Biochemist: A loop phenylalanine stands out at this site on our target, a bacterial dehydratase.

The target sequence is: MTLWFDDLTVGRAWSGASRTVTEADVDGFAELTWDRFPLHTSEEFAKRTAFGTRIAHGLLGLAFAHGLMWANTHELDDSVIAFIGIRDWKFLGPIYFGDTMRVEYEVVEQRRSTTKPDRGVIEFAVRVINQHGDVVQQGVKTMLIGSEKQ

The starting minibinder is: GDDDDEEFEEAKRQLKKIIRRLLRRADSEDSEPSAEEKRAVTHEVTKLMPYLDDEAQEVGMEAVGALIEPRAEARRVYEEALAKLE

Co-folded model of the target and the binder:
């Protein structure tokens, strides 16, 4: 069932889908983006860092968090007009190969457009959580969401 | 609110506790921690991060980074970290 702008009241929250991060995911991201920094690609290099082993790219974690939100319920498939920003995104801890990530997200801002009443801005506070319950990333995603046509 | 202040103060107390332990290790050990030890410390600090303000988060990251530093440098980082968390 589609959620429209008026359904997305402040405090509405979700928890849901998870994904295990694999070496293939990280290697694919390195190949796709050309971010081949040895922390993500060389176990020998990564062993000498404070992390002690390879970790996923911070940006891969963000990309997976977005995908997990989108795939969770599909309730926004028809109502999203645009993904318009990210703010205050923090990389609080590492994502190790084999970690399982899930997302929790909550509406923290609901602001109708004053010039186009058929839409408004929704901000989601997003937390990326590993299998131990650690919040490894968090931030705010800003979306332009349509109203239901009457 | 009051609950957020309590969580912040508790997380800060726990971070200080971790750093004091690391300082004691730097005083008694010459060798770099094992990969497992580094991972364990990183996990402990990561648990606290969402409850800390920006300054304390930076302190936690610096403390983790110091795990690979020579003893004298690690000690300096831990002492400065404790001073910053006052």
């Amino acid at each position: 069932m589609t959620l429209w702008f008026d359904d997305l009241t402040v405090g509405r929250a979700w928890s849901g889908a998870s994904r295990t991060v694999t070496e293939a995911d990280v290697d694919g991201f390195a190949e796709l983006t050309w971010d081949r920094f040895p922390l993500h690609t060389s176990e020998e290099f990564a062993k000498r860092t404070a992390f002690g082993t390879r970790i996923a790219h911070g940006l891969l974690g963000l990309a997976f968090a977005h995908g997990l939100m989108w795939a969770n319920t599909h309730e926004l498939d028809d109502s999203v007009i645009a993904f318009i920003g990210i703010r205050d995104w923090k990389f609080l801890g590492p994502i190790y190969f084999g970690d399982t990530m899930r997302v929790e997200y909550e509406v923290v801002e609901q602001r109708r457009s004053t010039t186009k009443p058929d839409r408004g801005v929704i901000e989601f506070a997003v937390r990326v959580i590993n299998q131990h319950g650690d919040v490894v990333q968090q931030g705010v995603k800003t979306m332009l969401i349509g109203s239901e046509k009457q | 609110g009051d609950d957020d202040d309590e969580e912040f103060e508790e997380a800060k107390r726990q971070l200080k506790k971790i750093i004091r332990r690391l300082l004691r290790r730097a005083d008694s050990e010459d060798s770099e921690p094992s990969a497992e030890e580094k991972r364990a410390v990183t996990h402990e600090v990561t648990k606290l991060m969402p409850y800390l303000d920006d300054e304390a988060q930076e302190v936690g990251m610096e403390a983790v980074g110091a795990l690979i530093e020579p003893r004298a440098e690690a000690r300096r980082v831990y002492e400065e970290a404790l001073a910053k968390l006052e």

How does the binder sit?

Structural biologist: Its second and third helices lie against target loops. Every structure here, and every verdict on binding, is computed rather than measured.

Biochemist: The first step puts glycine in place of the binder's Glu32, a loop residue without a steady partner, and glutamate in place of Asp54, which salt-bridges target Lys90 from helix 3. What happens to the complex?

Structural biologist: It is predicted to weaken. No reliable binding geometry emerges, so the cause is unclear. The starting sequence remains the working design.

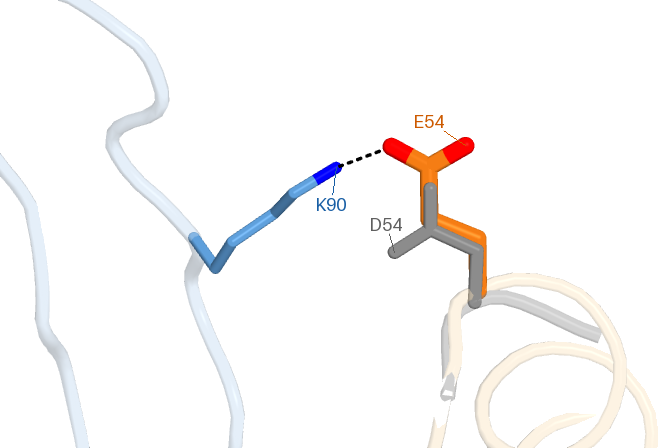
Glutamate in place of Asp54 near target Lys90, with the old side chain gray, the new orange and target residues blue. Here and below, any dashes link polar atoms that lie close in one sampled model; the discussion ignores those that don't recur across predictions.

Biochemist: On binder helix 2, Thr46 rests against target Gly93 and Asp134, and Pro50 against Leu92 and Valine 135. Is binding better or worse with lysine and tryptophan in their respective places?

Structural biologist: Far worse, by prediction, and the binder cannot be placed confidently. Both replacements may be too bulky.

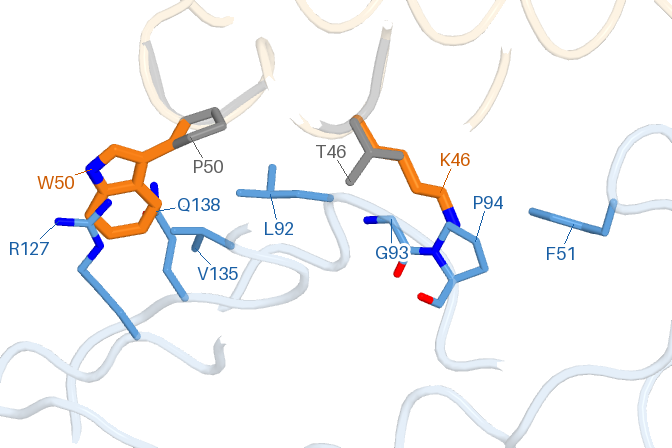
Lys46 and Trp50 overlaid on the earlier pose, near target Leu92, Gly93 and Val135.

Biochemist: Would tryptophan in place of Met61 and alanine in place of Ile68, both on helix 3, disrupt binding? The methionine grazes target Phe91; the isoleucine meets Thr49 and Ala50.

Structural biologist: No, predicted binding improves, and both edits are kept. Trp61 lies against target Phe51, Leu92 and Gly93 and hydrogen-bonds to Phe91's backbone, while Ala68 retains Thr49. Binder Thr42 gains target Phe51, and Thr46 loses Asp134. The broad indole probably fills space that methionine leaves open, though either edit could contribute.

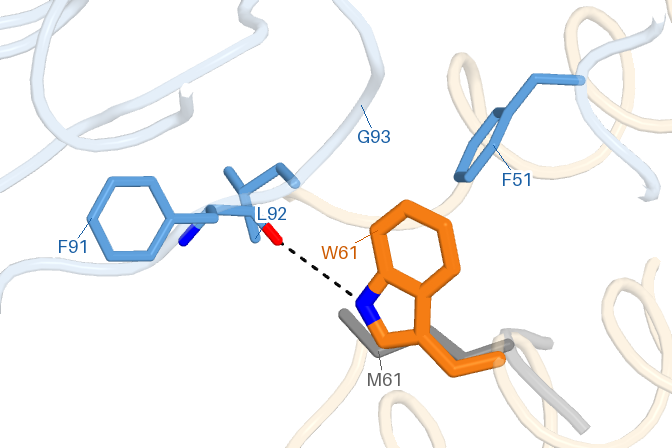
Tryptophan in place of Met61, with target Phe51, Phe91, Leu92 and Gly93.

Biochemist: Is affinity gained or lost with methionine in place of Thr46, against target Gly93, and serine in place of Gln57, which brushes Lys90 and Leu92?

Structural biologist: Predicted affinity falls sharply, with no dependable pose. Methionine may not fit where threonine approaches the target backbone.

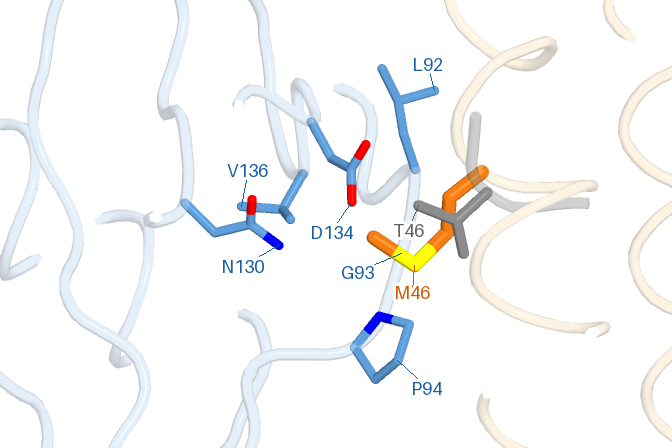
Methionine in place of Thr46, near target Gly93, Pro94 and Asp134.

Biochemist: Binder Val64 and Gly65 both skim target Ala50. What do alanine and asparagine in their respective places do to the complex?

Structural biologist: They weaken it in the model. Both still skim Ala50. Binder Lys38 gains a hydrogen bond to target Lys47's backbone, but Trp61 loses its bond to Phe91, which may matter more.

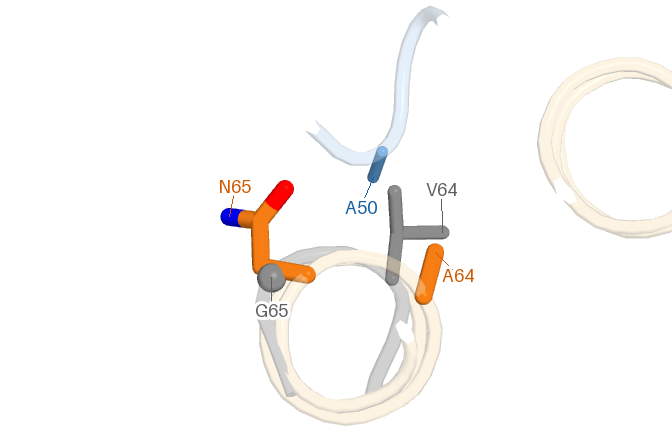
Alanine and asparagine in place of Val64 and Gly65, beside target Ala50.

Biochemist: Take arginine in place of His43, which hydrogen-bonds to target Asp134 from helix 2, and tyrosine in place of Gly65, close to Ala50. Better or worse?

Structural biologist: Better, as computed, and both join the working design. Arg43 salt-bridges target Asp134 and leans on His132, while Tyr65 meets Phe51. Charge pairing and aromatic packing plausibly both help.

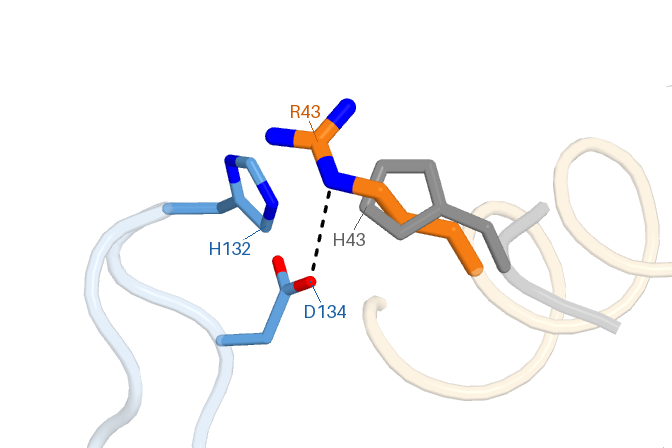
Arginine in place of His43, with target His132 and Asp134.

Biochemist: Would glutamine in place of Met49 and lysine in place of Trp61 disrupt binding? Both old residues touch target Leu92, and the tryptophan also engages Phe51, Phe91 and Gly93.

Structural biologist: Yes, predicted binding suffers. Gln49 still reaches Leu92 and Lys61 keeps the Phe91 backbone bond, but the ring's packing disappears. The hydrogen bond alone seems insufficient.

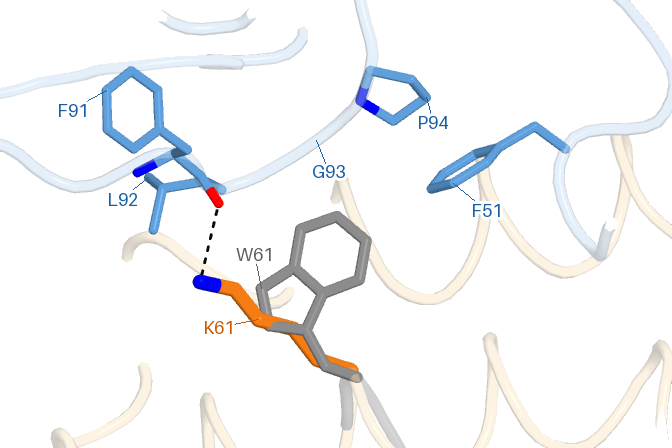
Lysine in place of Trp61, near target Phe51, Phe91 and Leu92.

Biochemist: Does affinity rise or fall with glutamate in place of Arg43, the partner of target His132 and Asp134, and glutamine in place of that same Trp61?

Structural biologist: It is expected to fall. Glu43 merely grazes target Tyr96, probably repelled by Asp134, and Gln61 preserves only the backbone bond.

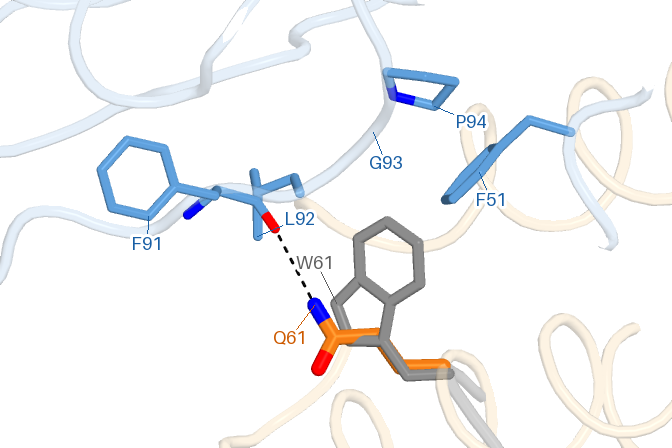
Glutamine in place of Trp61, near target Phe51, Phe91 and Leu92.

Biochemist: How does the complex respond to aspartate in place of Thr42, against target Pro94, and methionine in place of Thr46, against Gly93?

Structural biologist: It is modelled as much weaker, with its arrangement uncertain. Burying a charge beside proline could be costly, as could crowding the glycine.

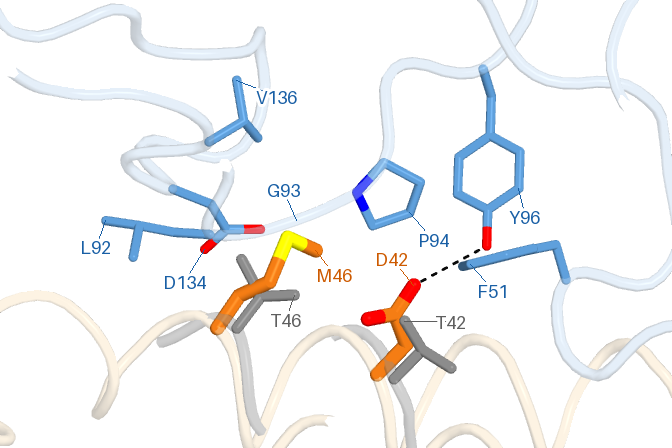
Aspartate and methionine in place of Thr42 and Thr46, near target Phe51, Gly93 and Pro94.

Biochemist: Is binding better or worse with lysine in place of Arg43, paired with target Asp134, and phenylalanine in place of Ala68, now touching Thr49 and Ala50?

Structural biologist: The prediction is far worse, and offers no trustworthy pose. The rigid ring might crowd that target loop, but no contacts confirm it.

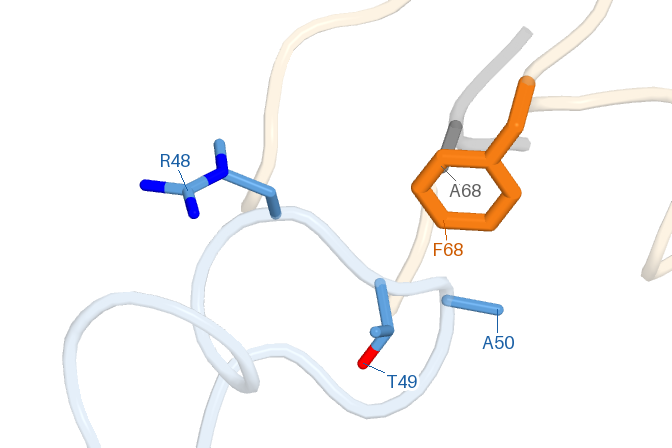
Phenylalanine in place of Ala68, beside target Arg48, Thr49 and Ala50.

Biochemist: Would serine in place of Arg43 and tyrosine in place of Asp54 disrupt binding? The old residues salt-bridge target Asp134 and Lys90, respectively.

Structural biologist: Yes, severely, according to the prediction. Each replacement only brushes its partner. Binder Trp61 adds packing against target Phe91, apparently too little to offset the lost bridges.

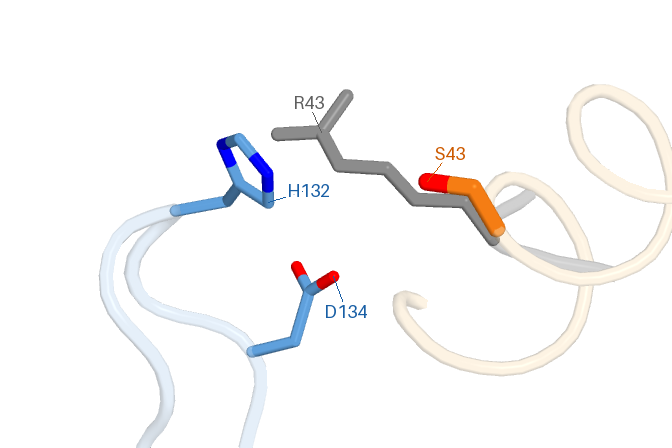
Serine in place of Arg43, with target His132 and Asp134.

Biochemist: Consider valine in place of Thr42, on target Pro94, and isoleucine in place of the binder's Lys47, which scarcely reaches Asp134. Is affinity gained or lost?

Structural biologist: Predicted affinity rises, and both edits carry forward. Val42 nestles against target Phe51 and Pro94, while Ile47 stays peripheral. Target Ala50 now meets binder Leu67 instead of Ala68. Exchanging threonine's hydroxyl for a methyl likely suits those nonpolar rings, though the edits' effects aren't separated.

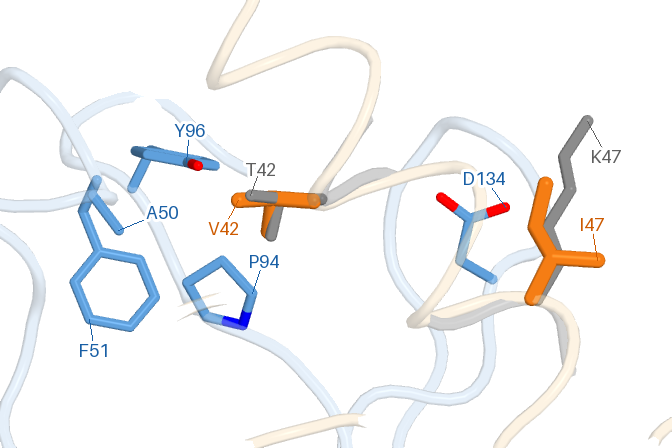
Valine and isoleucine in place of binder Thr42 and Lys47, near target Phe51, Pro94 and Asp134.

Biochemist: What happens with tryptophan in place of Thr46, on target Gly93, and tyrosine in place of Trp61, which spans Phe51 and Phe91 through Gly93?

Structural biologist: The computed complex is far weaker, without a convincing placement. An indole probably overfills position 46, and tyrosine may not reproduce Trp61's fit.

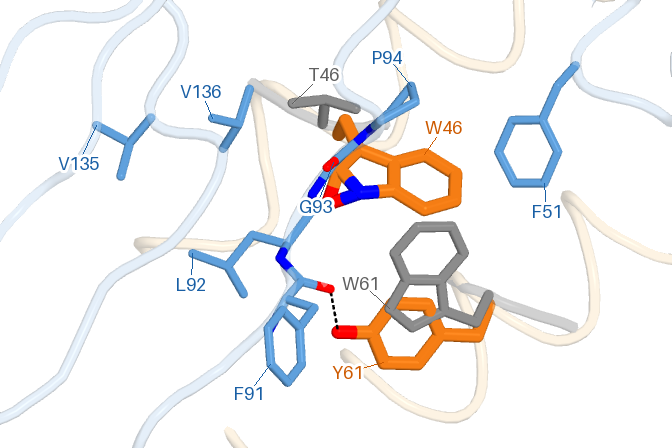
Tryptophan and tyrosine in place of Thr46 and Trp61, near target Phe51, Phe91 and Gly93.

Biochemist: Back at the salt bridges to target Asp134 and Lys90, is lysine in place of Arg43 with asparagine in place of Asp54 better or worse?

Structural biologist: Worse, in the model. Lys43 keeps its bridge but loses packing against target His132 and Asp134, and Asn54 offers Lys90 only a hydrogen bond. Binder Lys38 also releases target Thr49's backbone. Arginine's flat end group and aspartate's charge may both count.

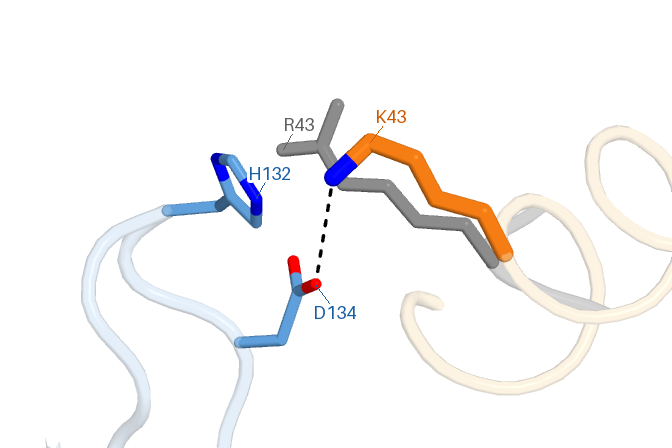
Lysine in place of Arg43, with target His132 and Asp134.

Biochemist: Would binding be disrupted by aspartate in place of Gln57, lightly touching target Lys90 and Leu92, and methionine in place of Leu67, against Ala50?

Structural biologist: Yes, the predicted loss is large. Asp57 only skims Lys90, and Met67 loosens from Ala50. Binder Pro50 loses target Val135, and Trp61 its Phe91 bond, suggesting a wider shift.

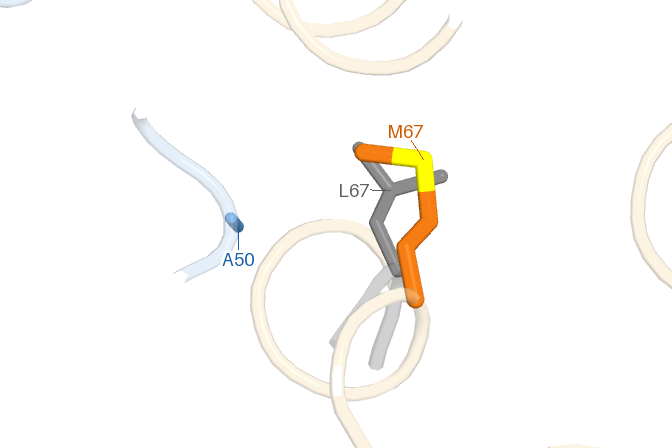
Methionine in place of Leu67, beside target Ala50.

Biochemist: Binder Lys38 bonds to target Thr49's backbone and touches Ala50; Arg43 holds His132 and Asp134. With arginine and glycine in their respective places, does affinity rise or fall?

Structural biologist: Modelled affinity falls. Arg38 adds a bond to target Lys47's backbone, but Gly43 makes no lasting contact. Losing the bridge, and perhaps helix stability, seems to outweigh the addition.

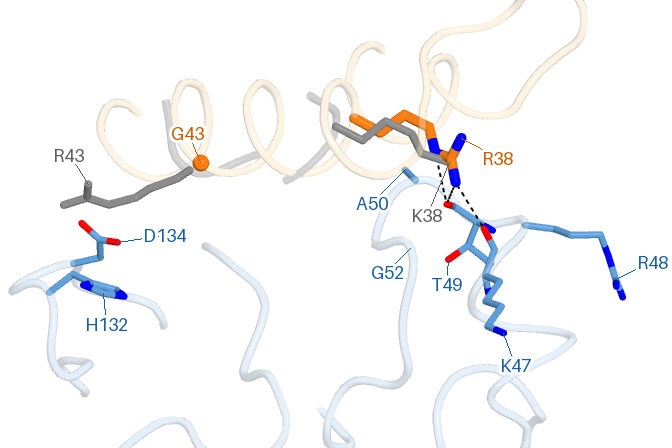
Arginine and glycine in place of Lys38 and Arg43, near target Lys47, Thr49, His132 and Asp134.

Biochemist: What does glutamine in place of that same Arg43 do to the complex, together with serine in place of Thr46, on target Gly93?

Structural biologist: The pair is predicted to weaken it greatly. Gln43 hardly reaches target His132 and Asp134, and Ser46 trades Gly93 packing for a bond to Leu92's backbone. The missing charge and methyl group could both contribute.

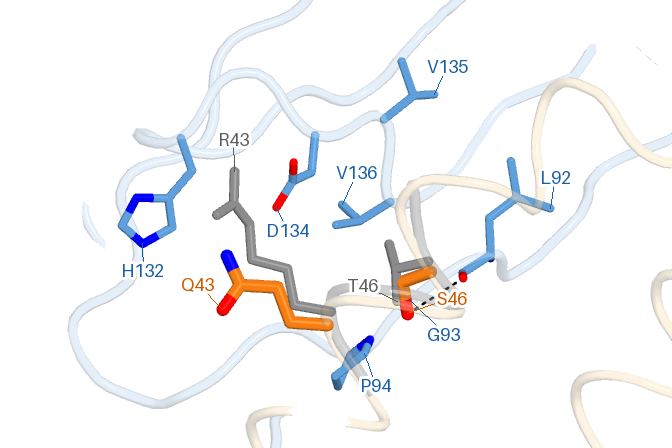
Glutamine and serine in place of Arg43 and Thr46, near target Leu92, Gly93, His132 and Asp134.

Biochemist: Which design comes out best?

Structural biologist: The one carrying Val42, Arg43, Ile47, Trp61, Tyr65 and Ala68. Its interface is confidently modelled, and its predicted binding is far better than the start's.

Its sequence is: GDDDDEEFEEAKRQLKKIIRRLLRRADSEDSEPSAEEKRAVVREVTILMPYLDDEAQEVGWEAVYALAEPRAEARRVYEEALAKLE

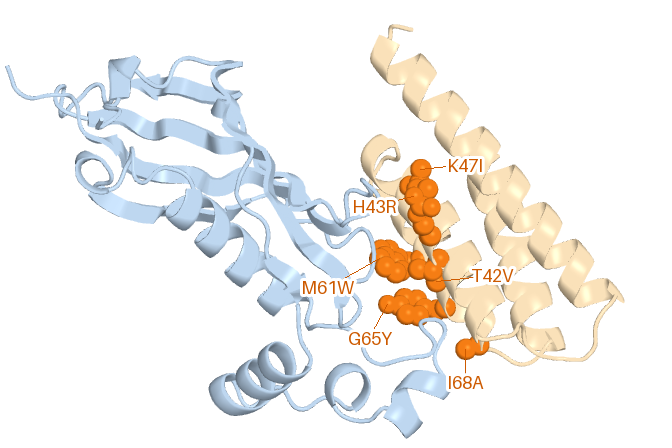
The final complex, target pale blue and binder pale orange, with changed side chains as orange spheres.

Biochemist: So what does this target want?

Structural biologist: The edits come in pairs, so individual roles are inferred. The predictions favor nonpolar cover around target Phe51 and the Phe91 to Pro94 loop, from binder Val42, Tyr65 and Trp61, which also bonds to the backbone, with Met49 and Pro50 against Leu92. They favor complementary charges too: binder Arg43 for target Asp134, and binder Asp54 for target Lys90. Binder Lys38, Leu67 and Ala68 hold the target's Thr49 and Ala50.

They disfavor breaking either salt bridge, replacing Trp61, or putting aspartate at 42 or phenylalanine at 68. At 46 they favor keeping threonine, since every variant that changes it, whether to something larger or smaller, fares far worse.